Designing a minibinder against NADPH azoreductase

This site on NADPH azoreductase mixes nonpolar side chains with arginines, a lysine and aspartates. A binder has to cover the greasy surface while leaving the neighboring charges with either water or a suitable partner.

Target sequence: MTYSILAISGSLSVGSHNTALLRTAQRLGTDLDIEIYEGLRDIPPYDLDFDDPYRRPAVVTELRRRITEADGLLIATPEFNHSMPGVLKNAIDWVSTDWAEVEGRPLLRKPIAIMGASPSRFGSVRAQLALRQVLLQTRSDVVVKPQVIIDNAHERFDDDGNPTDRTTVDLLANLLTALADKIDRAHRPQPVG

Starting binder, 82 residues: GELSVDEMLDRVIDIQAKQPGREGNIDFDYLDFLAAQAEYPNLSQDEIIAEVLARKIKADPDFDDEEDEEILDSILDQIEGR

Here is the predicted structure of the unmutated complex.
């Protein structure tokens, strides 16, 4: 009864606090098997001329497959220019399109938890609002509460990338529980096969 | 005078950060944001964020700071009276 979660950091930086949040989620020992996606940098700009199952880049085909197979997603986003990073939005553009006769819509009804950290005083509030707007259009099933919005990120993590405060750990654990509950509801009519 | 939206947000965040148990996280409520956006459709996103945060601080039963409450009331008056 371990759900598979694909985790995506919107930051490409290896020292990103959003990646540190994802690694913290992996360590919390929930009933979730969380795998961090490493390929975001390799996704080329969205191009309508190549957006079909036969022409699309292999990295995009693989990401679409991994999202489809995952029970849920966990997205950690910084805030760039009041919004999510362009690389994250670009990945969403590739994986949101409808090729139902071939592979379905990977984001449709997908259980998703979002969170974020920013060095600014506002954390990633605006980035998360923008991401929620996008995920309304993709008709994903996004966790509403709790919200994990980490301000002054440089003060919240130690040199090993661990959160230094109990509040962050507790909120993250609650977010993961809420994601698991959403996945449970999505799987309820499916008996063990 | 009147505060810019950036100044409103800074003041509201400073006040929230003083509350016990608020270290490390912005206490923001997305459902309250949607409700405020519907009530005030002509306000900018940042004005709605400031509105939601200010109201959440005032609703906290442990909030008891007269100077900070005057600041929050002034921000809300500016946002809502526009």

All structures and outcomes here were computed by modelling and scoring interfaces, and none was measured. Each step made one or more replacements in the working design, the best binder up to that point.

The first step was Phe33→Gly in the binder's second helix, and predicted affinity decreased sharply. The ring had rested on target Leu129, and without it the binder could not be placed reliably. Glycine probably cost both nonpolar contact and helix stability.

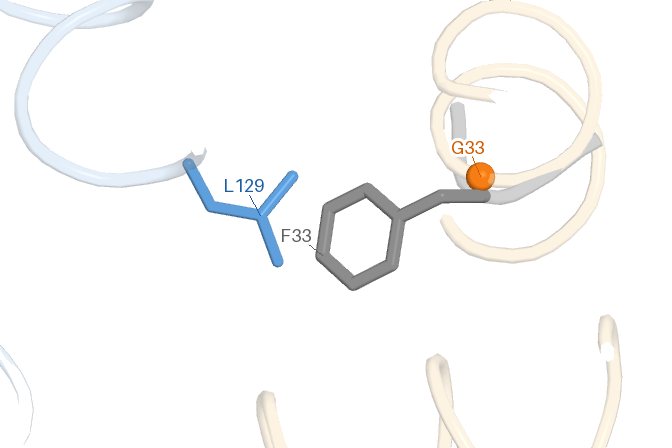
Phe33→Gly beside target Leu129, with the old side chain in gray, the new residue in orange and the target in blue. Throughout, dashed lines are the polar contacts of just the one model drawn; some don't hold up in repeat predictions, and the text doesn't count them.

Asp29→Asn, Leu31→Ala and Phe33→Tyr together came out behind in the prediction. Neutral Asn29 gave up a salt bridge to target Lys145, and Ala31 no longer reached target Val144, while Tyr33 still lay against target Leu129. Either loss could have contributed.

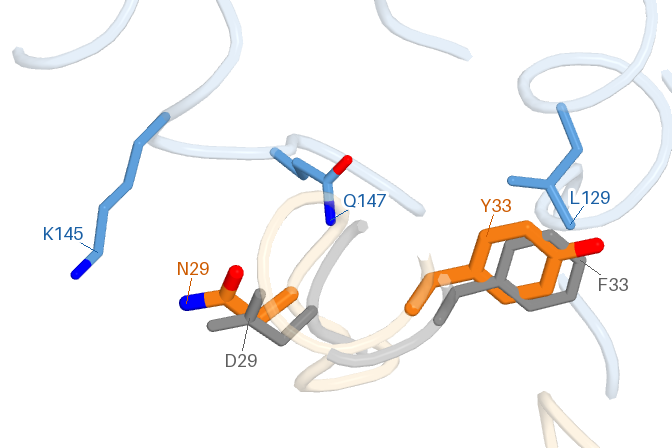
Asp29→Asn and Phe33→Tyr with target Leu129, Lys145 and Gln147.

With Ile13→Pro, Gly21→Val and Gln45→Tyr, the modelled interaction got much weaker. Ile13 had touched target Arg121 and Phe122, and Gln45 target Leu129, but the variant had no dependable bound arrangement. Proline within the first helix is a plausible cause, though it was not tested alone.

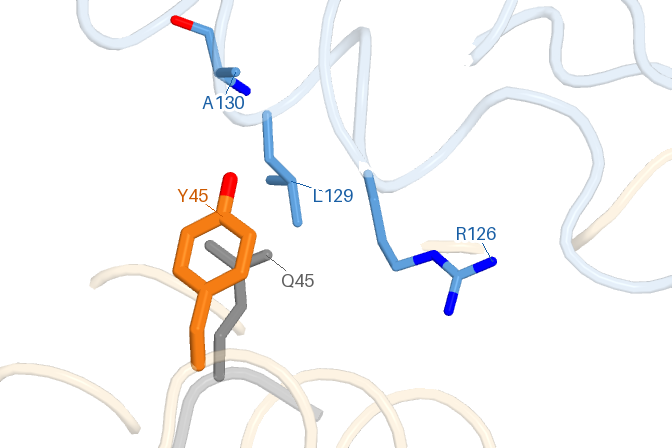
Gln45→Tyr near target Arg126, Leu129 and Ala130.

Ile13→Phe came out ahead in the prediction and became the working design. Like isoleucine, phenylalanine lay against target Arg121 and Phe122, but its broad ring may better suit a flat guanidinium group and an aromatic neighbor. Elsewhere, binder Ile49 gained contact with target Arg126, and binder Ile26 lost contact with target Val125.

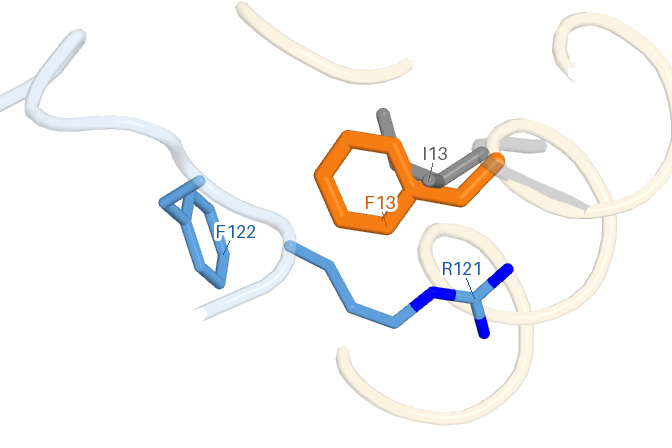
Ile13→Phe with target Arg121 and Phe122.

At the same position, Phe13→Thr was computed to be unfavorable. The smaller, more polar threonine reached target Phe122 but not Arg121, which suggests that covering both matters. Phe13 was kept.

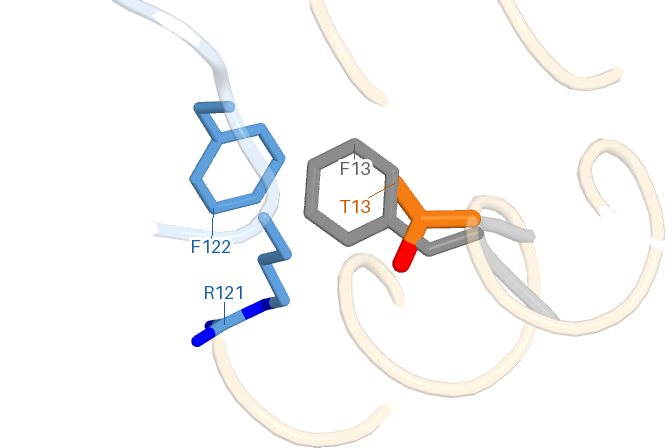
Phe13→Thr with target Arg121 and Phe122.

Leu31→Met, in the second helix, left predicted affinity about the same. Both side chains are nonpolar and similar in size, and both leaned on target Val144. The working design retained leucine.

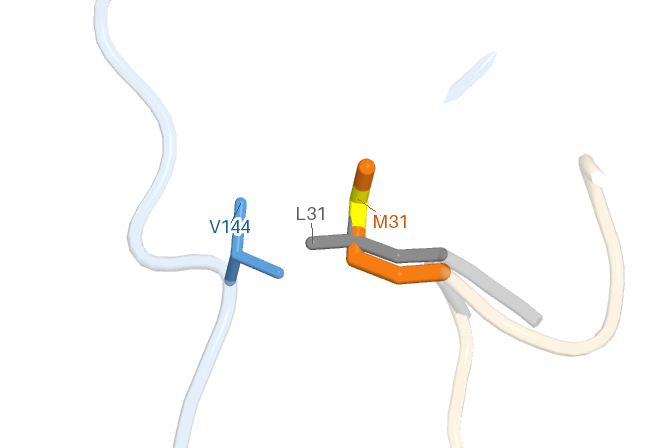
Leu31→Met beside target Val144.

The next step combined Glu23→Asp, Asn25→Ile and Ala50→Thr, and predicted affinity increased. In the loop after the binder's first helix, Glu23 had only grazed target Arg156 and Asp165. Asp23 hydrogen-bonded to the side chain and backbone of target Thr167 and, through its own backbone, to Arg156, despite lying near the like charge of Asp165. Asn25 had touched target Leu171 and made a backbone hydrogen bond to target Asp151, whereas Ile25 settled against Arg156 and Thr167. Position 50, in the third helix, made no lasting contact in either form.

The neighbors adjusted too. Binder Phe13 and Arg22 gained backbone hydrogen bonds to target Arg121 and Thr167, respectively, and the backbone of binder Ile26 switched partners from target Ile149 to Asp151. All three replacements were carried forward, although this step could not divide the credit.

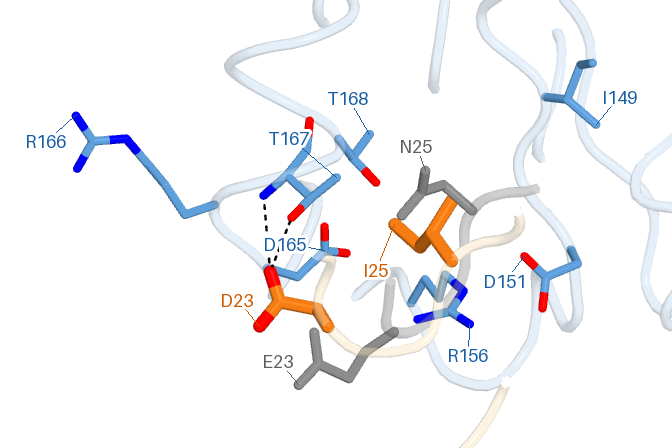
Glu23→Asp and Asn25→Ile with target Asp151, Arg156, Asp165 and Thr167.

Ile25→Glu was expected to reduce affinity greatly. Glutamate touched target Thr167 and Leu171 but left Arg156, despite their opposite charges, and the new backbone hydrogen bonds of binder Phe13, Arg22 and Ile26 disappeared. A carboxylate may be costly to bury here, with target aspartates nearby.

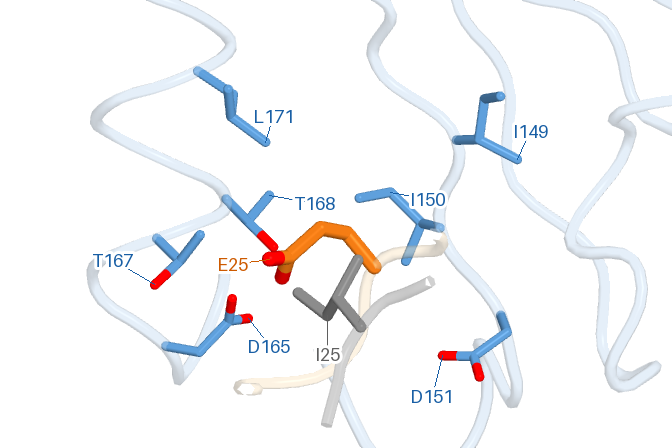
Ile25→Glu among target Asp151, Asp165, Thr167 and Leu171.

A variant carrying Phe28→Ile, Phe33→Tyr and Asp46→Leu fell far behind in the prediction. The loop residue Phe28 had spanned target Val125, Leu129 and Ile149. Of these, isoleucine kept only Val125, although its backbone bonded to target Gln147. Leu46 exchanged a salt bridge with target Arg126 for contact with target Phe122, and Tyr33 stayed on Leu129. Reduced nonpolar coverage and the missing charge pair are both likely costs.

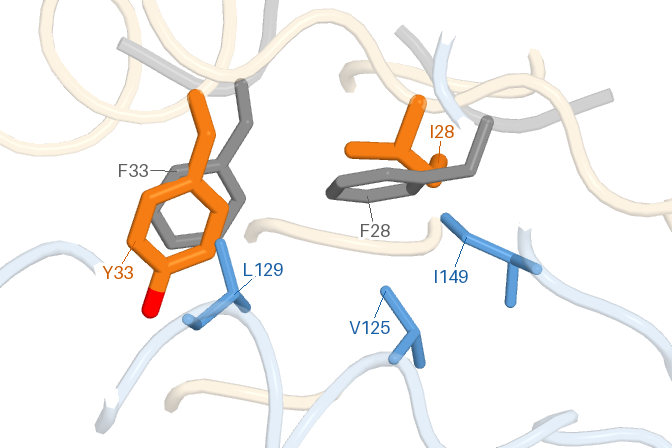
Phe28→Ile and Phe33→Tyr with target Val125, Leu129 and Ile149.

Leu31→Val came out roughly level in the prediction, so leucine stayed. The shorter valine only brushed target Val144, implying that close packing there contributes little.

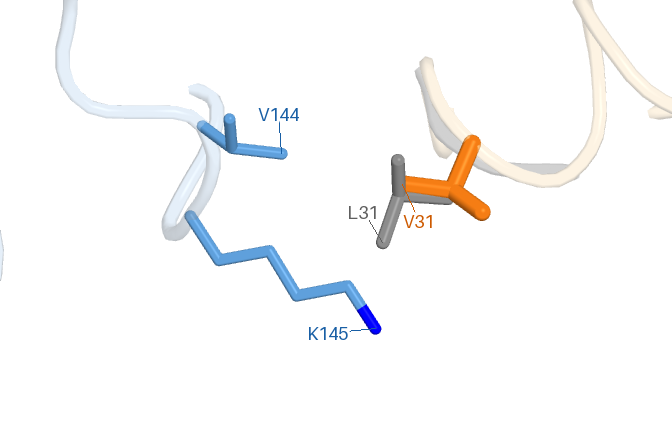
Leu31→Val near target Val144 and Lys145.

Together, Gln16→Arg, Gly21→Met and Phe28→Trp were computed to be strongly unfavorable. Gln16 had made no stable contact and Gly21 had skimmed target Thr167, while Phe28 had sat on the nonpolar patch. No trustworthy complex emerged, so contacts cannot identify the cause. Tryptophan may have been too bulky, or the loop may have needed glycine's flexibility.

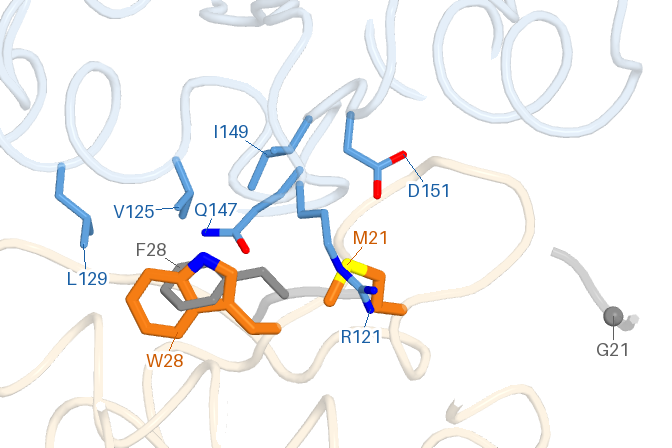
Phe28→Trp and Gly21→Met with target Arg121, Val125, Leu129 and Ile149.

After Ile25→Thr, Tyr30→Ile and Gln45→Leu, the modelled interaction was far weaker. Thr25 left target Arg156 and Thr167 for Leu171, and binder Arg22 and Asp23 both lost hydrogen bonding to Thr167. Ile30 preserved tyrosine's contacts with target Leu129, Arg132 and Gln147, while Leu45 moved from target Leu129 to Arg126. The disturbed loop offers one explanation, but the other replacements may share responsibility.

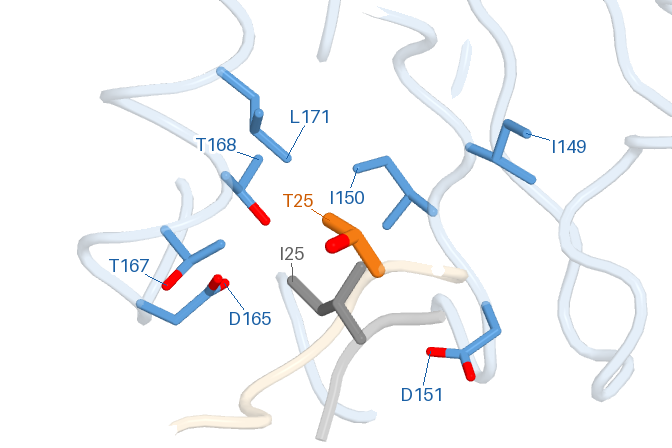
Ile25→Thr with target Ile149, Asp151, Thr167 and Leu171.

The reversal Asp23→Glu, made alone, caused a large decrease in predicted affinity. Glutamate scarcely reached target Arg156, and the hydrogen bonds from binder positions 22 and 23 to target Thr167 were gone. Since the charge was unchanged, the extra methylene group probably spoiled the fit. This supports a contribution from Asp23 itself in the working design.

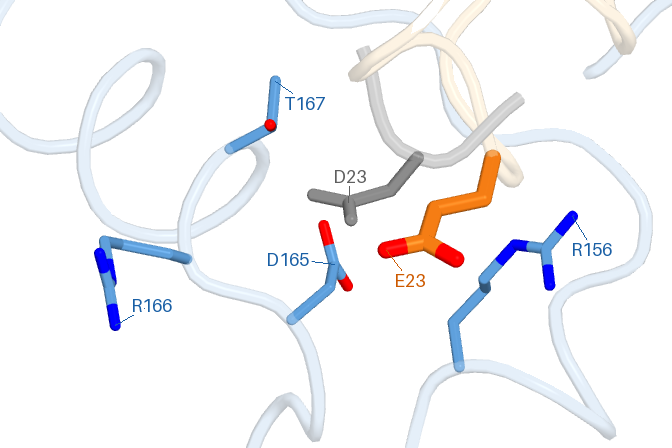
Asp23→Glu with target Arg156, Asp165, Arg166 and Thr167.

In the first helix, Asp14→Trp put the design far behind in the prediction. Aspartate had formed a salt bridge with target Arg121, which tryptophan hardly touched. The backbone hydrogen bonds from binder Phe13 and Arg22 to the target were also lost. Aromatic rings can stack on arginine, but this position appears better suited to charge pairing.

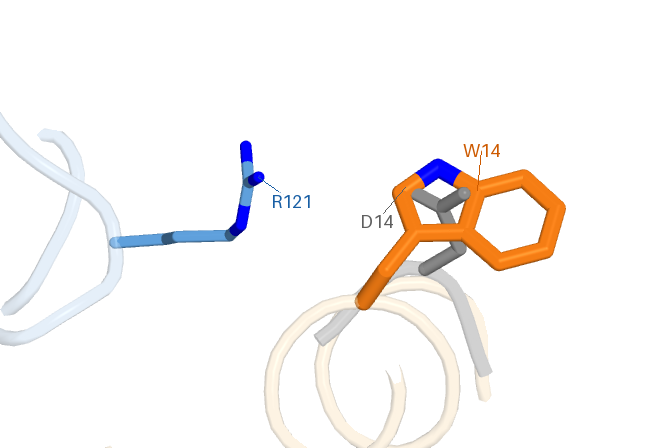
Asp14→Trp beside target Arg121.

Combining Ile25→Asn, Leu31→Asp and Asp73→Asn was expected to reduce affinity. Asn25 left target Arg156 and Thr167 to hydrogen-bond with the backbone of target Gln147 and Ile149, and binder Arg22 lost its bond to Thr167. Asp31 made only glancing contact with target Val144 and Lys145, and position 73 had no persistent contact before or after. The new hydrogen bonds apparently did not make up for what was lost.

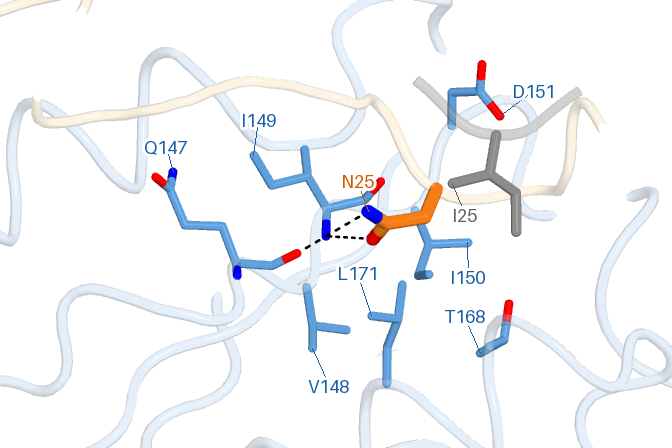
Ile25→Asn with target Gln147, Ile149, Ile150 and Leu171.

The best design overall carried Ile13→Phe, Glu23→Asp, Asn25→Ile and Ala50→Thr. It came out far ahead of the starting binder in the prediction, and its interface was modelled with confidence.

Final sequence: GELSVDEMLDRVFDIQAKQPGRDGIIDFDYLDFLAAQAEYPNLSQDEIITEVLARKIKADPDFDDEEDEEILDSILDQIEGR

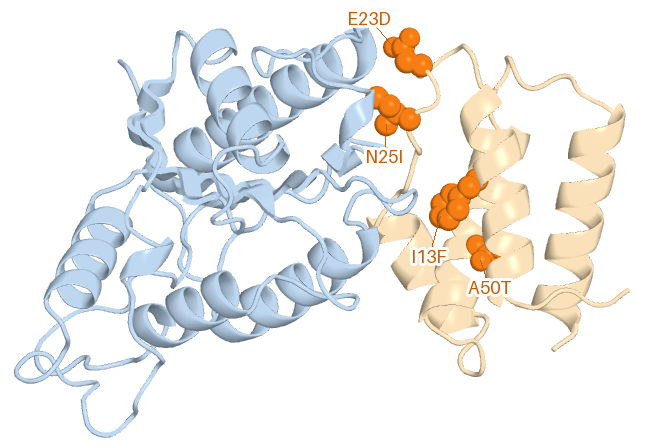
The final complex, with the target in pale blue, the binder in pale orange and the side chains that differ from the start as orange spheres.

For this target, the predictions favor nonpolar packing bordered by well-placed acids. Binder Phe13 covers target Arg121 and Phe122, while binder Phe28, Tyr30, Phe33 and Ile49 gather around target Leu129. Binder Asp14, Asp29 and Asp46 pair with target Arg121, Lys145 and Arg126, respectively, though only Asp14 was tested alone. In the binder's loop, the preference is for a short aspartate at 23 and a nonpolar isoleucine at 25, both facing target Arg156 and Thr167. Binder position 31 accepts leucine, methionine or valine, and no separate benefit was shown for Thr50.

The predictions argue against threonine at binder position 13, tryptophan at 14, glutamate at 23 or 25, and glycine at 33. Proline at 13, other polar residues at 25 and replacements of Phe28 also look risky, although that evidence comes only from combined changes.